# Reading the interface of a minibinder and an HPt domain

Our target is an HPt domain-containing protein from Anaerovibrio, possibly just one domain of it. The site is mostly helical, mixing aromatic and aliphatic side chains with polar and positively charged ones.

Target sequence: MSTLTDSLKSMGCGIDEAMARFLNNEAFYEKCFKKFLDDTVFEGLGAALSTQSVEDGFSMAHNLKGVSANLGITPMYEIVAALTEELRAGSMPADAMDRYQEILKMRDDLKRLV

Our starting minibinder, 90 residues long: QSLSSRVEIISISDLSADEIAEIIKSYFPPSKILDKILEQIKKFREDPSDENYKELQKLQLEFKKETGQNLVVAPNKDGDYLLAIFINSN

The predicted pose of the binder on its target:
């Protein structure tokens, strides 16, 4: 796992803290990391934002926020956390789709590491 | 491109302790160590102290040693109490 871990550290990810949450089980962490990147929650967020559904968008963004935080994917967490708070407040940000596309680009970049 | 792994990542922030317990029980056979984990999850949700989290982590390690399977429940630091559950199959 050192290659994945090194790559994530270079991206600013909190991998040491994430590994502690995963009981230093690197193989299990990598399985969860791969599963997350294929999760339908990414497409669900897009659908919610496209239909201007603040409630559904919050639900999907809140899910993404929790998993990205626990996996230590700090750059994605930061974007999703901000979006989550705006949706919690009942606001659909004007740039929500731009942020979504940035989240998808990060997901695709991360997929290349595994 | 699933590797036939049974990794599940579930947001449980809005669920009661009983609902969390039923989800976890649906993935694992009954055992004394699982019962201890379920009780410790309840304690941690009522009192999210470092001591209760360390005890939860200890029990999760014992679960791995006894069953060969992984069950991880982690807190969310942002005031949204979001627990993620990760399950592994051989």

Every structure and binding effect here is computed rather than measured. Each mutant is made from the working design, the best so far, and compared with it.

## Helix 3 and strand 2

Suppose a colleague says p.Leu61Arg weakens binding: do you agree? The prediction does. The binder's leucine, in helix 3, rests against target Leu23, whereas the mutant cannot be placed reliably. A charged group probably makes a poor partner for that hydrophobic side chain.

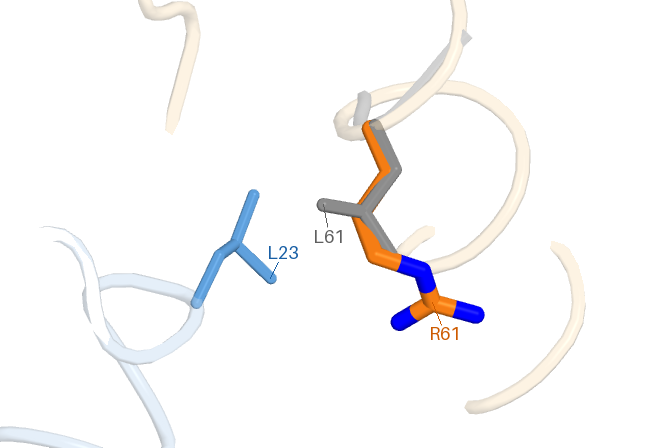
Mutation p.Leu61Arg overlaid on the earlier pose, with the old side chain gray, the new one orange and target Leu23 blue. These views use one predicted model apiece and draw its polar contacts as dashes; some don't hold up in repeat predictions, and the text doesn't count them.

If the binder carried p.Gln60Val, would it bind more strongly? No, it is predicted to weaken. The glutamine only grazes target Leu23, so contacts hardly explain why the mutant's placement becomes uncertain. Perhaps beta-branched valine suits helix 3 poorly.

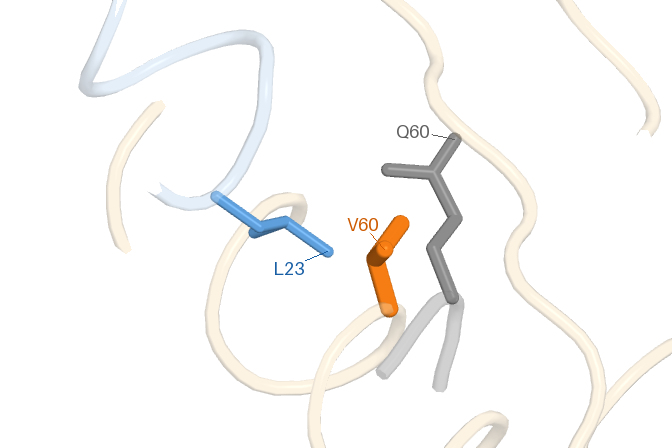
Mutation p.Gln60Val beside target Leu23.

What should we expect from p.Val72Glu, in strand 2? Diminished binding, by the computation. Valine lies against target Phe28, and with glutamate no dependable arrangement emerges. Burying a carboxylate against that ring is likely costly.

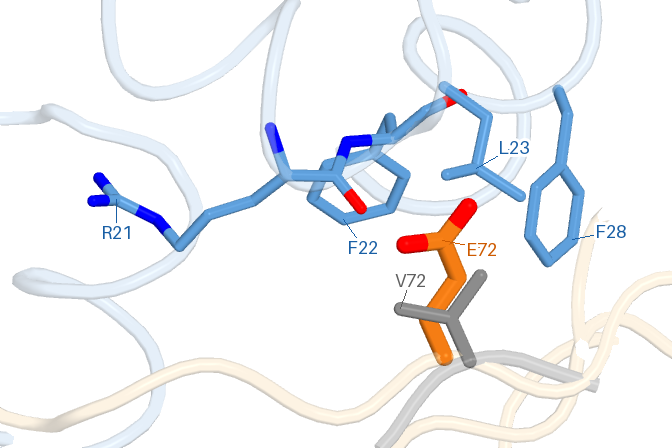
Mutation p.Val72Glu overlaid on the earlier pose, with target Phe22, Leu23 and Phe28.

Is p.Pro75Ile an improvement? Yes, a predicted one, and it enters the working design. Proline merely brushes target Asn70, while isoleucine makes a backbone hydrogen bond to it. Removing proline restores an amide hydrogen and relaxes the backbone, which may let the strand settle. Elsewhere, binder Glu8 gains a salt bridge to target Lys35 and binder Asp14 a hydrogen bond to target His62, though binder Asp78 loses its bridge to target Lys65.

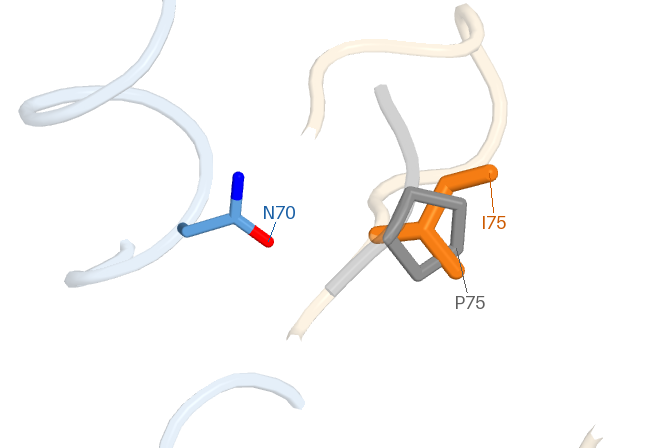
Mutation p.Pro75Ile beside target Asn70.

## Strand 3 and the contacts near target Arg21

Any binding penalty from p.Asp80Trp? Yes, a large one is predicted. The aspartate lies along target Lys65, Gly66 and Ala69, pairing with the lysine's charge and making a backbone hydrogen bond to target Asn70. The mutant has no trustworthy binding geometry, possibly because the indole is too bulky here.

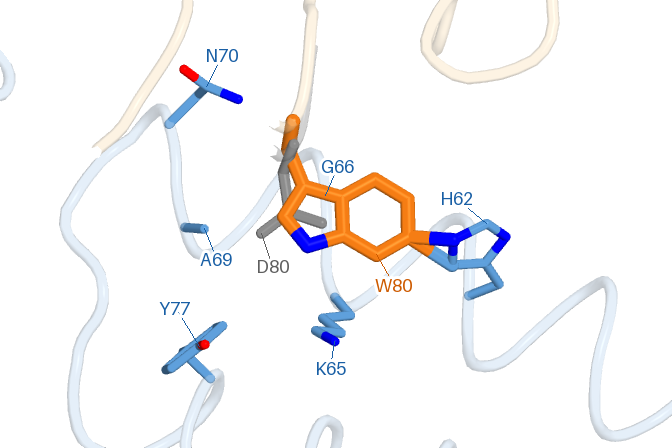
Mutation p.Asp80Trp with target Lys65, Gly66, Ala69 and Asn70.

Is binding gained or reduced with p.Ala84Val? Reduced, in the model. Both side chains touch target Phe22 and Phe28, but binder Glu8, Ser11 and Asn70 lose their respective contacts with target Lys35, Asn63 and Asn25. Branching close to the backbone may nudge the sheet out of position.

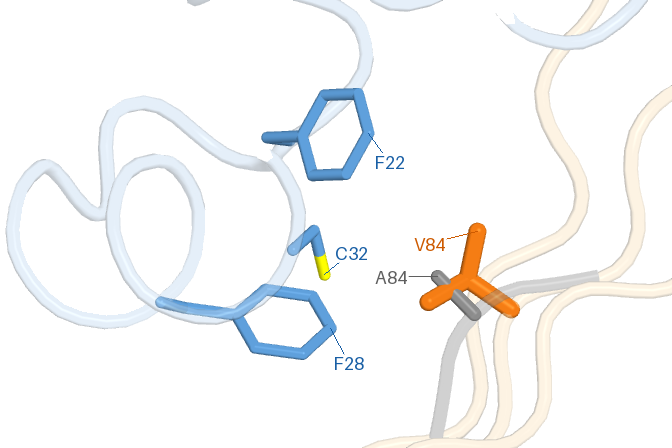
Mutation p.Ala84Val with target Phe22, Phe28 and Cys32.

Would you side with someone who thinks p.Tyr53Phe binds more poorly? The computation does. This helix 3 tyrosine scarcely reaches target Arg21, and phenylalanine makes no consistent contact. Among other losses, binder Ile75 gives up its backbone hydrogen bond to target Asn70. How a missing hydroxyl causes this is unclear.

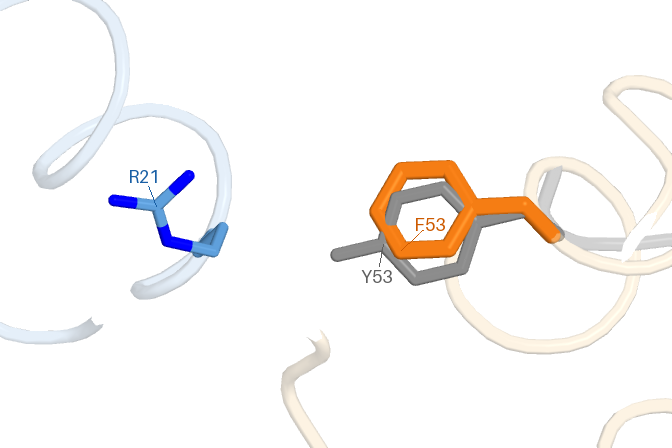
Mutation p.Tyr53Phe beside target Arg21.

Would p.Ala74Trp strengthen binding? No, predicted binding falls sharply. Alanine fits against target Arg21 and Asn70, while the tryptophan mutant finds no convincing seat. There is probably too little room for a double ring.

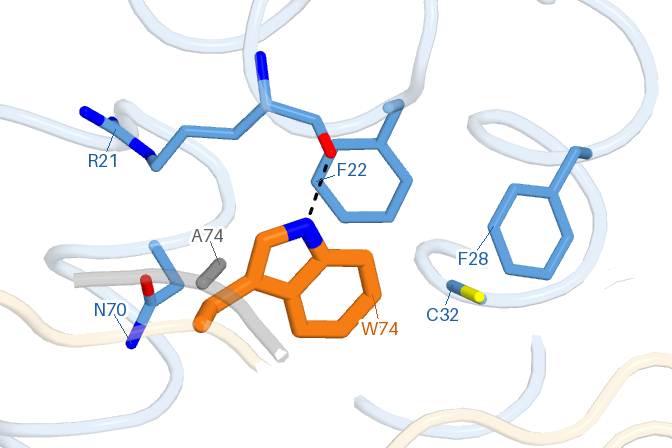
Mutation p.Ala74Trp with target Arg21, Phe22, Phe28 and Asn70.

## The face of the sheet

What does p.Ala84Phe do to binding? Little, as modelled, so alanine stays. Phenylalanine trades target Phe22 and Phe28 for Asn63, Gly66 and Val67. Binder Asp80 gains a salt bridge to target Arg88, while binder Glu8 loses its own to target Lys35. Unlike valine, the longer side chain reaches new partners, and gains seem to offset losses.

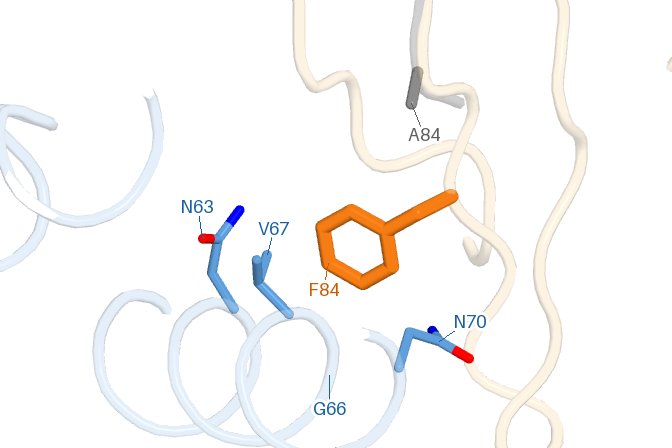
Mutation p.Ala84Phe, with the old binder overlaid on the new pose near target Asn63, Gly66 and Val67.

Does p.Ile9Gln improve on the working design? No, it is a big predicted step backward. From strand 1, isoleucine nestles among target Cys32, Lys35, Phe36 and Val67; with glutamine, the complex becomes uncertain. A polar amide presumably sheds water here without finding hydrogen bonds in return.

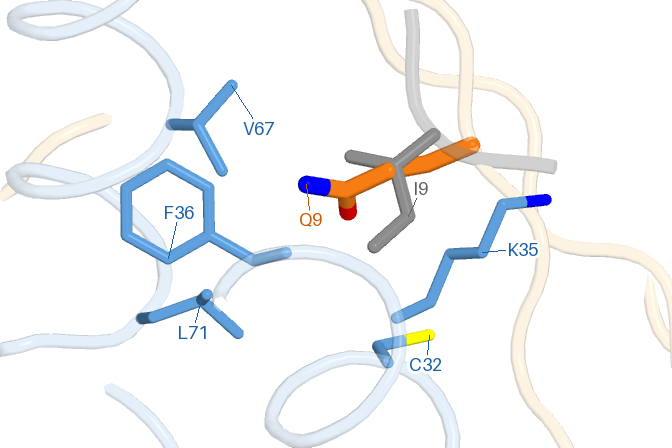
Mutation p.Ile9Gln overlaid on the earlier pose, with target Cys32, Lys35, Phe36 and Val67.

Is there a price for p.Leu82Phe? Yes, computed binding is weaker. The ring keeps leucine's contacts with target Val67 and Asn70 and adds Phe22. Yet other contacts shift: binder Asp78 regains its bridge to target Lys65, while binder Glu8 loses target Lys35 and binder Val72 loses target Leu23. The extra bulk may displace the sheet.

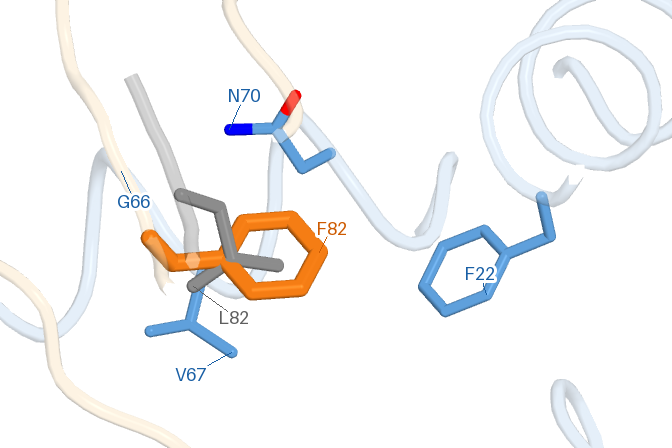
Mutation p.Leu82Phe with target Phe22, Val67 and Asn70.

Do we gain or lose with p.Val72Leu? We lose predicted affinity. Leucine adds target Phe22 to valine's partners, Leu23 and Phe28, and new packing appears along strand 3. However, hydrogen bonds from binder Asp14 to target His62 and binder Asp78 to target Tyr77 disappear. Taken with the glutamate mutant, this suggests that both size and hydrophobicity matter here.

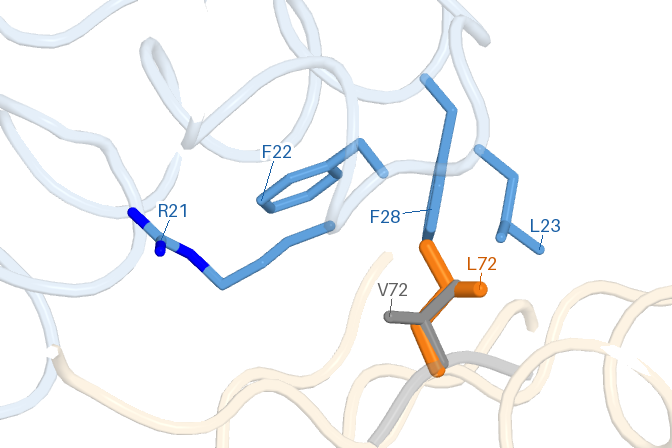
Mutation p.Val72Leu with target Phe22, Leu23 and Phe28.

A colleague suspects that p.Phe86Glu binds more poorly: is that so? No, it is predicted to bind far more strongly, and we carry it forward. Glutamate preserves phenylalanine's packing against target Phe28 and Lys31 and adds a salt bridge to that lysine. Its methylene groups apparently supply enough nonpolar surface while its tip complements the charge.

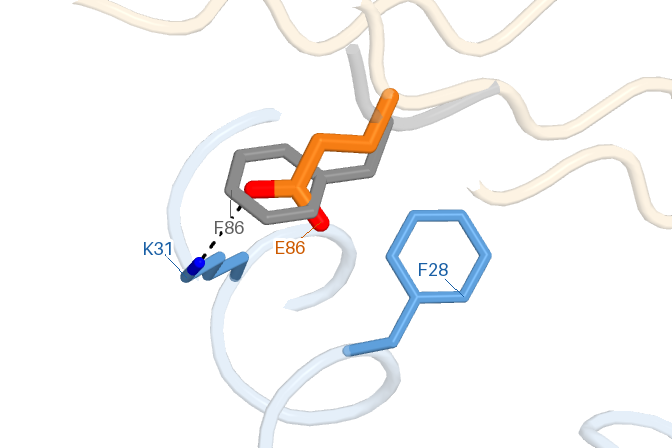
Mutation p.Phe86Glu with target Phe28 and Lys31.

## Along the target helix from His62 to Asn70

With p.Ala74Thr, would binding get stronger? No, it is expected to stay about the same, and we keep alanine. Threonine still touches target Arg21 and replaces packing against target Asn70 with a hydrogen bond. The position seems to accept modest growth, though nothing as large as tryptophan.

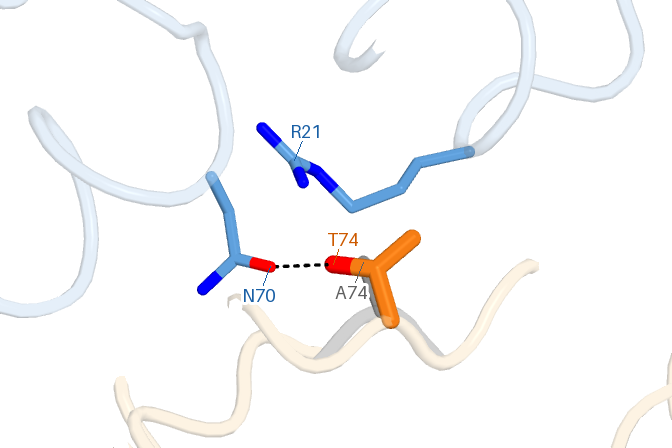
Mutation p.Ala74Thr with target Arg21 and Asn70.

What effect would you forecast for p.Ser11Asn? Essentially none is predicted, so serine remains. Asparagine keeps the contact with target Asn63 and adds a hydrogen bond to the backbone of target His62. That bond may simply replace one with water.

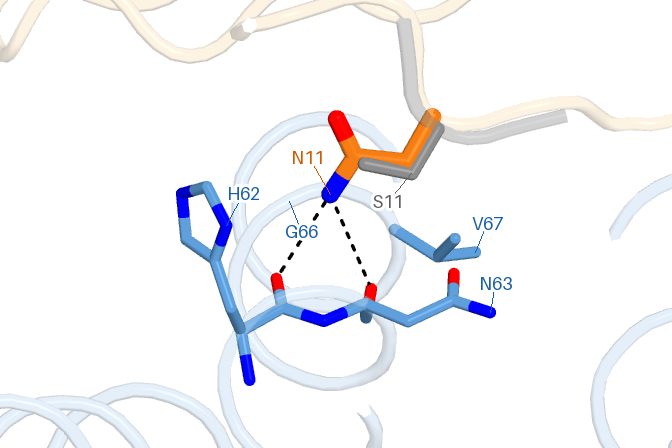
Mutation p.Ser11Asn with target His62 and Asn63.

Is p.Asp80Glu a step up? No, its modelled binding is on par, and it is set aside. Glutamate reproduces aspartate's packing, its salt bridge to target Lys65 and its backbone bond to target Asn70. The extra methylene appears to add nothing.

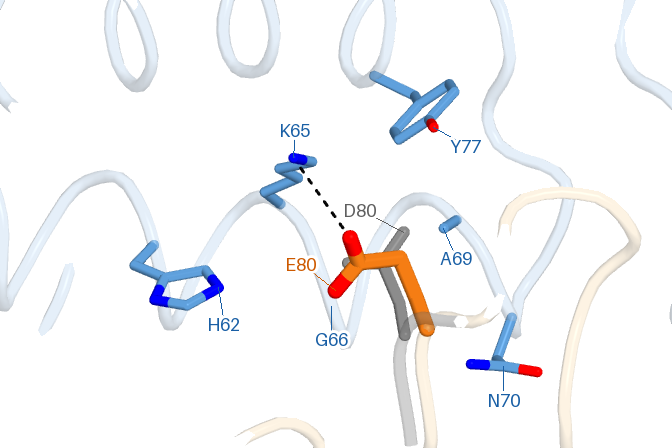
Mutation p.Asp80Glu with target Lys65, Gly66, Ala69 and Asn70.

Does p.Leu82Gly carry a penalty? Yes, a heavy predicted one. Leucine presses against target Val67 and Asn70, whereas glycine hardly reaches the latter, and binder Val7 and Ile9 lose packing against target Lys35. Glycine probably leaves a gap and loosens the strand. Since phenylalanine also falls short, leucine looks well sized.

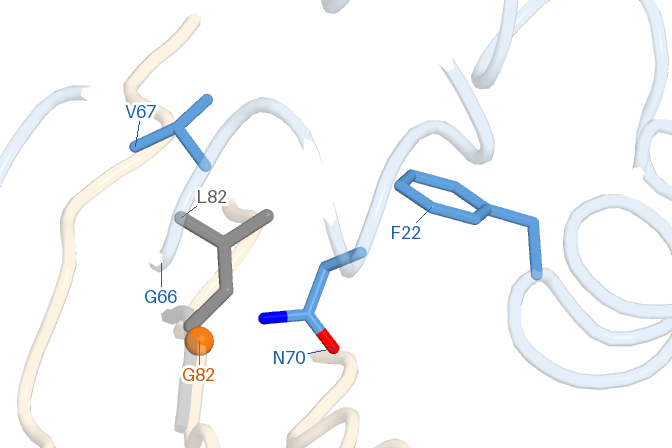
Mutation p.Leu82Gly with target Phe22, Val67 and Asn70.

Does binding rise or fall with p.Asp80Ser? Neither, to judge by the prediction, so aspartate stays. Serine gives up the packing and the bridge to target Lys65, but keeps the backbone bond to target Asn70 and gains further hydrogen bonding there. Binder Asn76 also bonds to target Arg21. The charge thus seems replaceable, which supports bulk as tryptophan's problem.

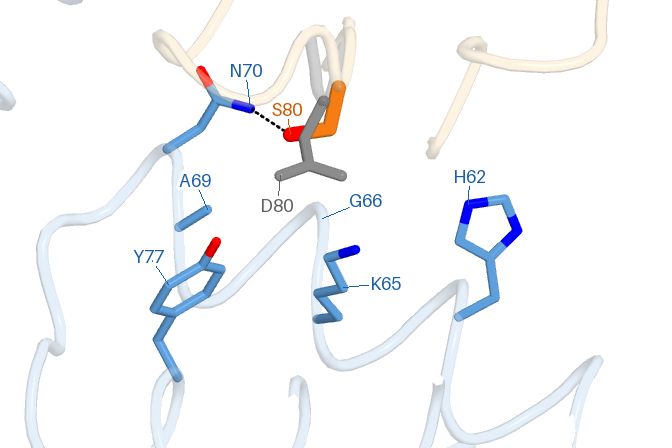
Mutation p.Asp80Ser with target Lys65, Ala69 and Asn70.

If your neighbor claims that p.Asn76Ser weakens binding, should you agree? No, predicted binding strengthens, and the mutation is kept. Both residues touch target Ala69 and make a backbone hydrogen bond to target Asn70, so their own contacts do not explain the gain. The smaller side chain may allow a useful shift: binder Ile75 gains a backbone bond to target Arg21, and binder Asp80 replaces binder Asp14 as the partner of target His62, although some nearby packing is lost.

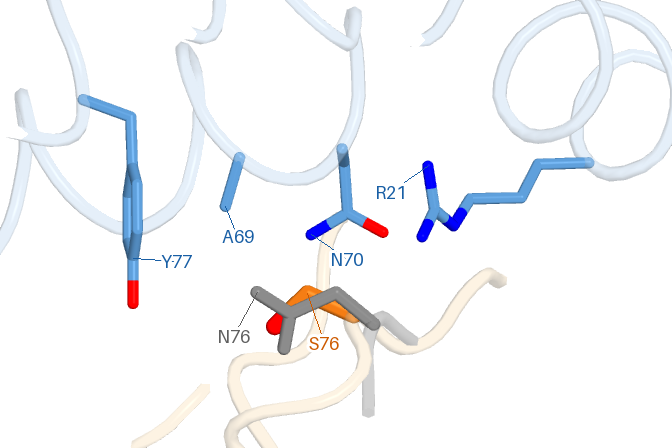
Mutation p.Asn76Ser with target Arg21, Ala69 and Asn70.

## The whole interface

The best design combines p.Pro75Ile, p.Phe86Glu and p.Asn76Ser. Its interface is modelled with confidence, and its predicted binding is far better than the starting design's.

Final sequence: QSLSSRVEIISISDLSADEIAEIIKSYFPPSKILDKILEQIKKFREDPSDENYKELQKLQLEFKKETGQNLVVAISKDGDYLLAIEINSN

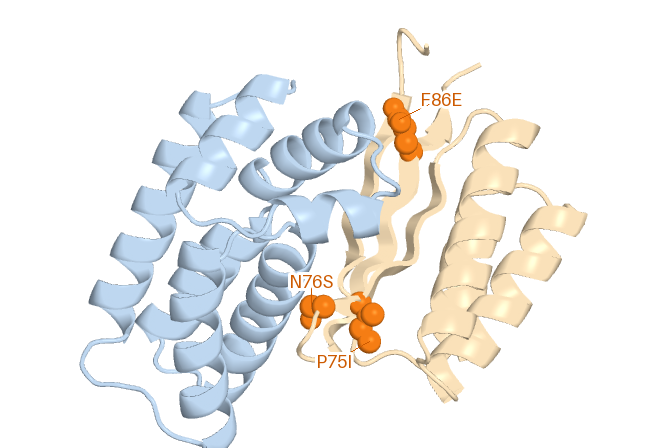
The final complex, with the target pale blue, the binder pale orange and side chains that differ from the start as orange spheres.

So what does this target want? The predictions favor a closely fitted hydrophobic center: binder Ile9 against target Cys32, Phe36 and Val67, binder Leu82 against target Val67, binder Val72 against target Leu23 and Phe28, and binder Leu61 against target Leu23. Beside it, they favor glutamate at binder position 86, paired with target Lys31.

They also favor backbone hydrogen bonds to target Asn70 from binder positions 75, 76 and 80, with isoleucine at 75, serine at 76 and aspartate, glutamate or serine at 80. Binder position 74 is best kept small, alanine suffices at 84, and Tyr53 and Gln60 are worth retaining despite their faint contacts.

In the binder, the predictions argue against arginine at 61, glutamate at 72, glutamine at 9, tryptophan at 74 or 80, valine at 84, and resizing the side chains at 72 or 82. An added contact is best judged alongside what the rest of the interface gives up for it.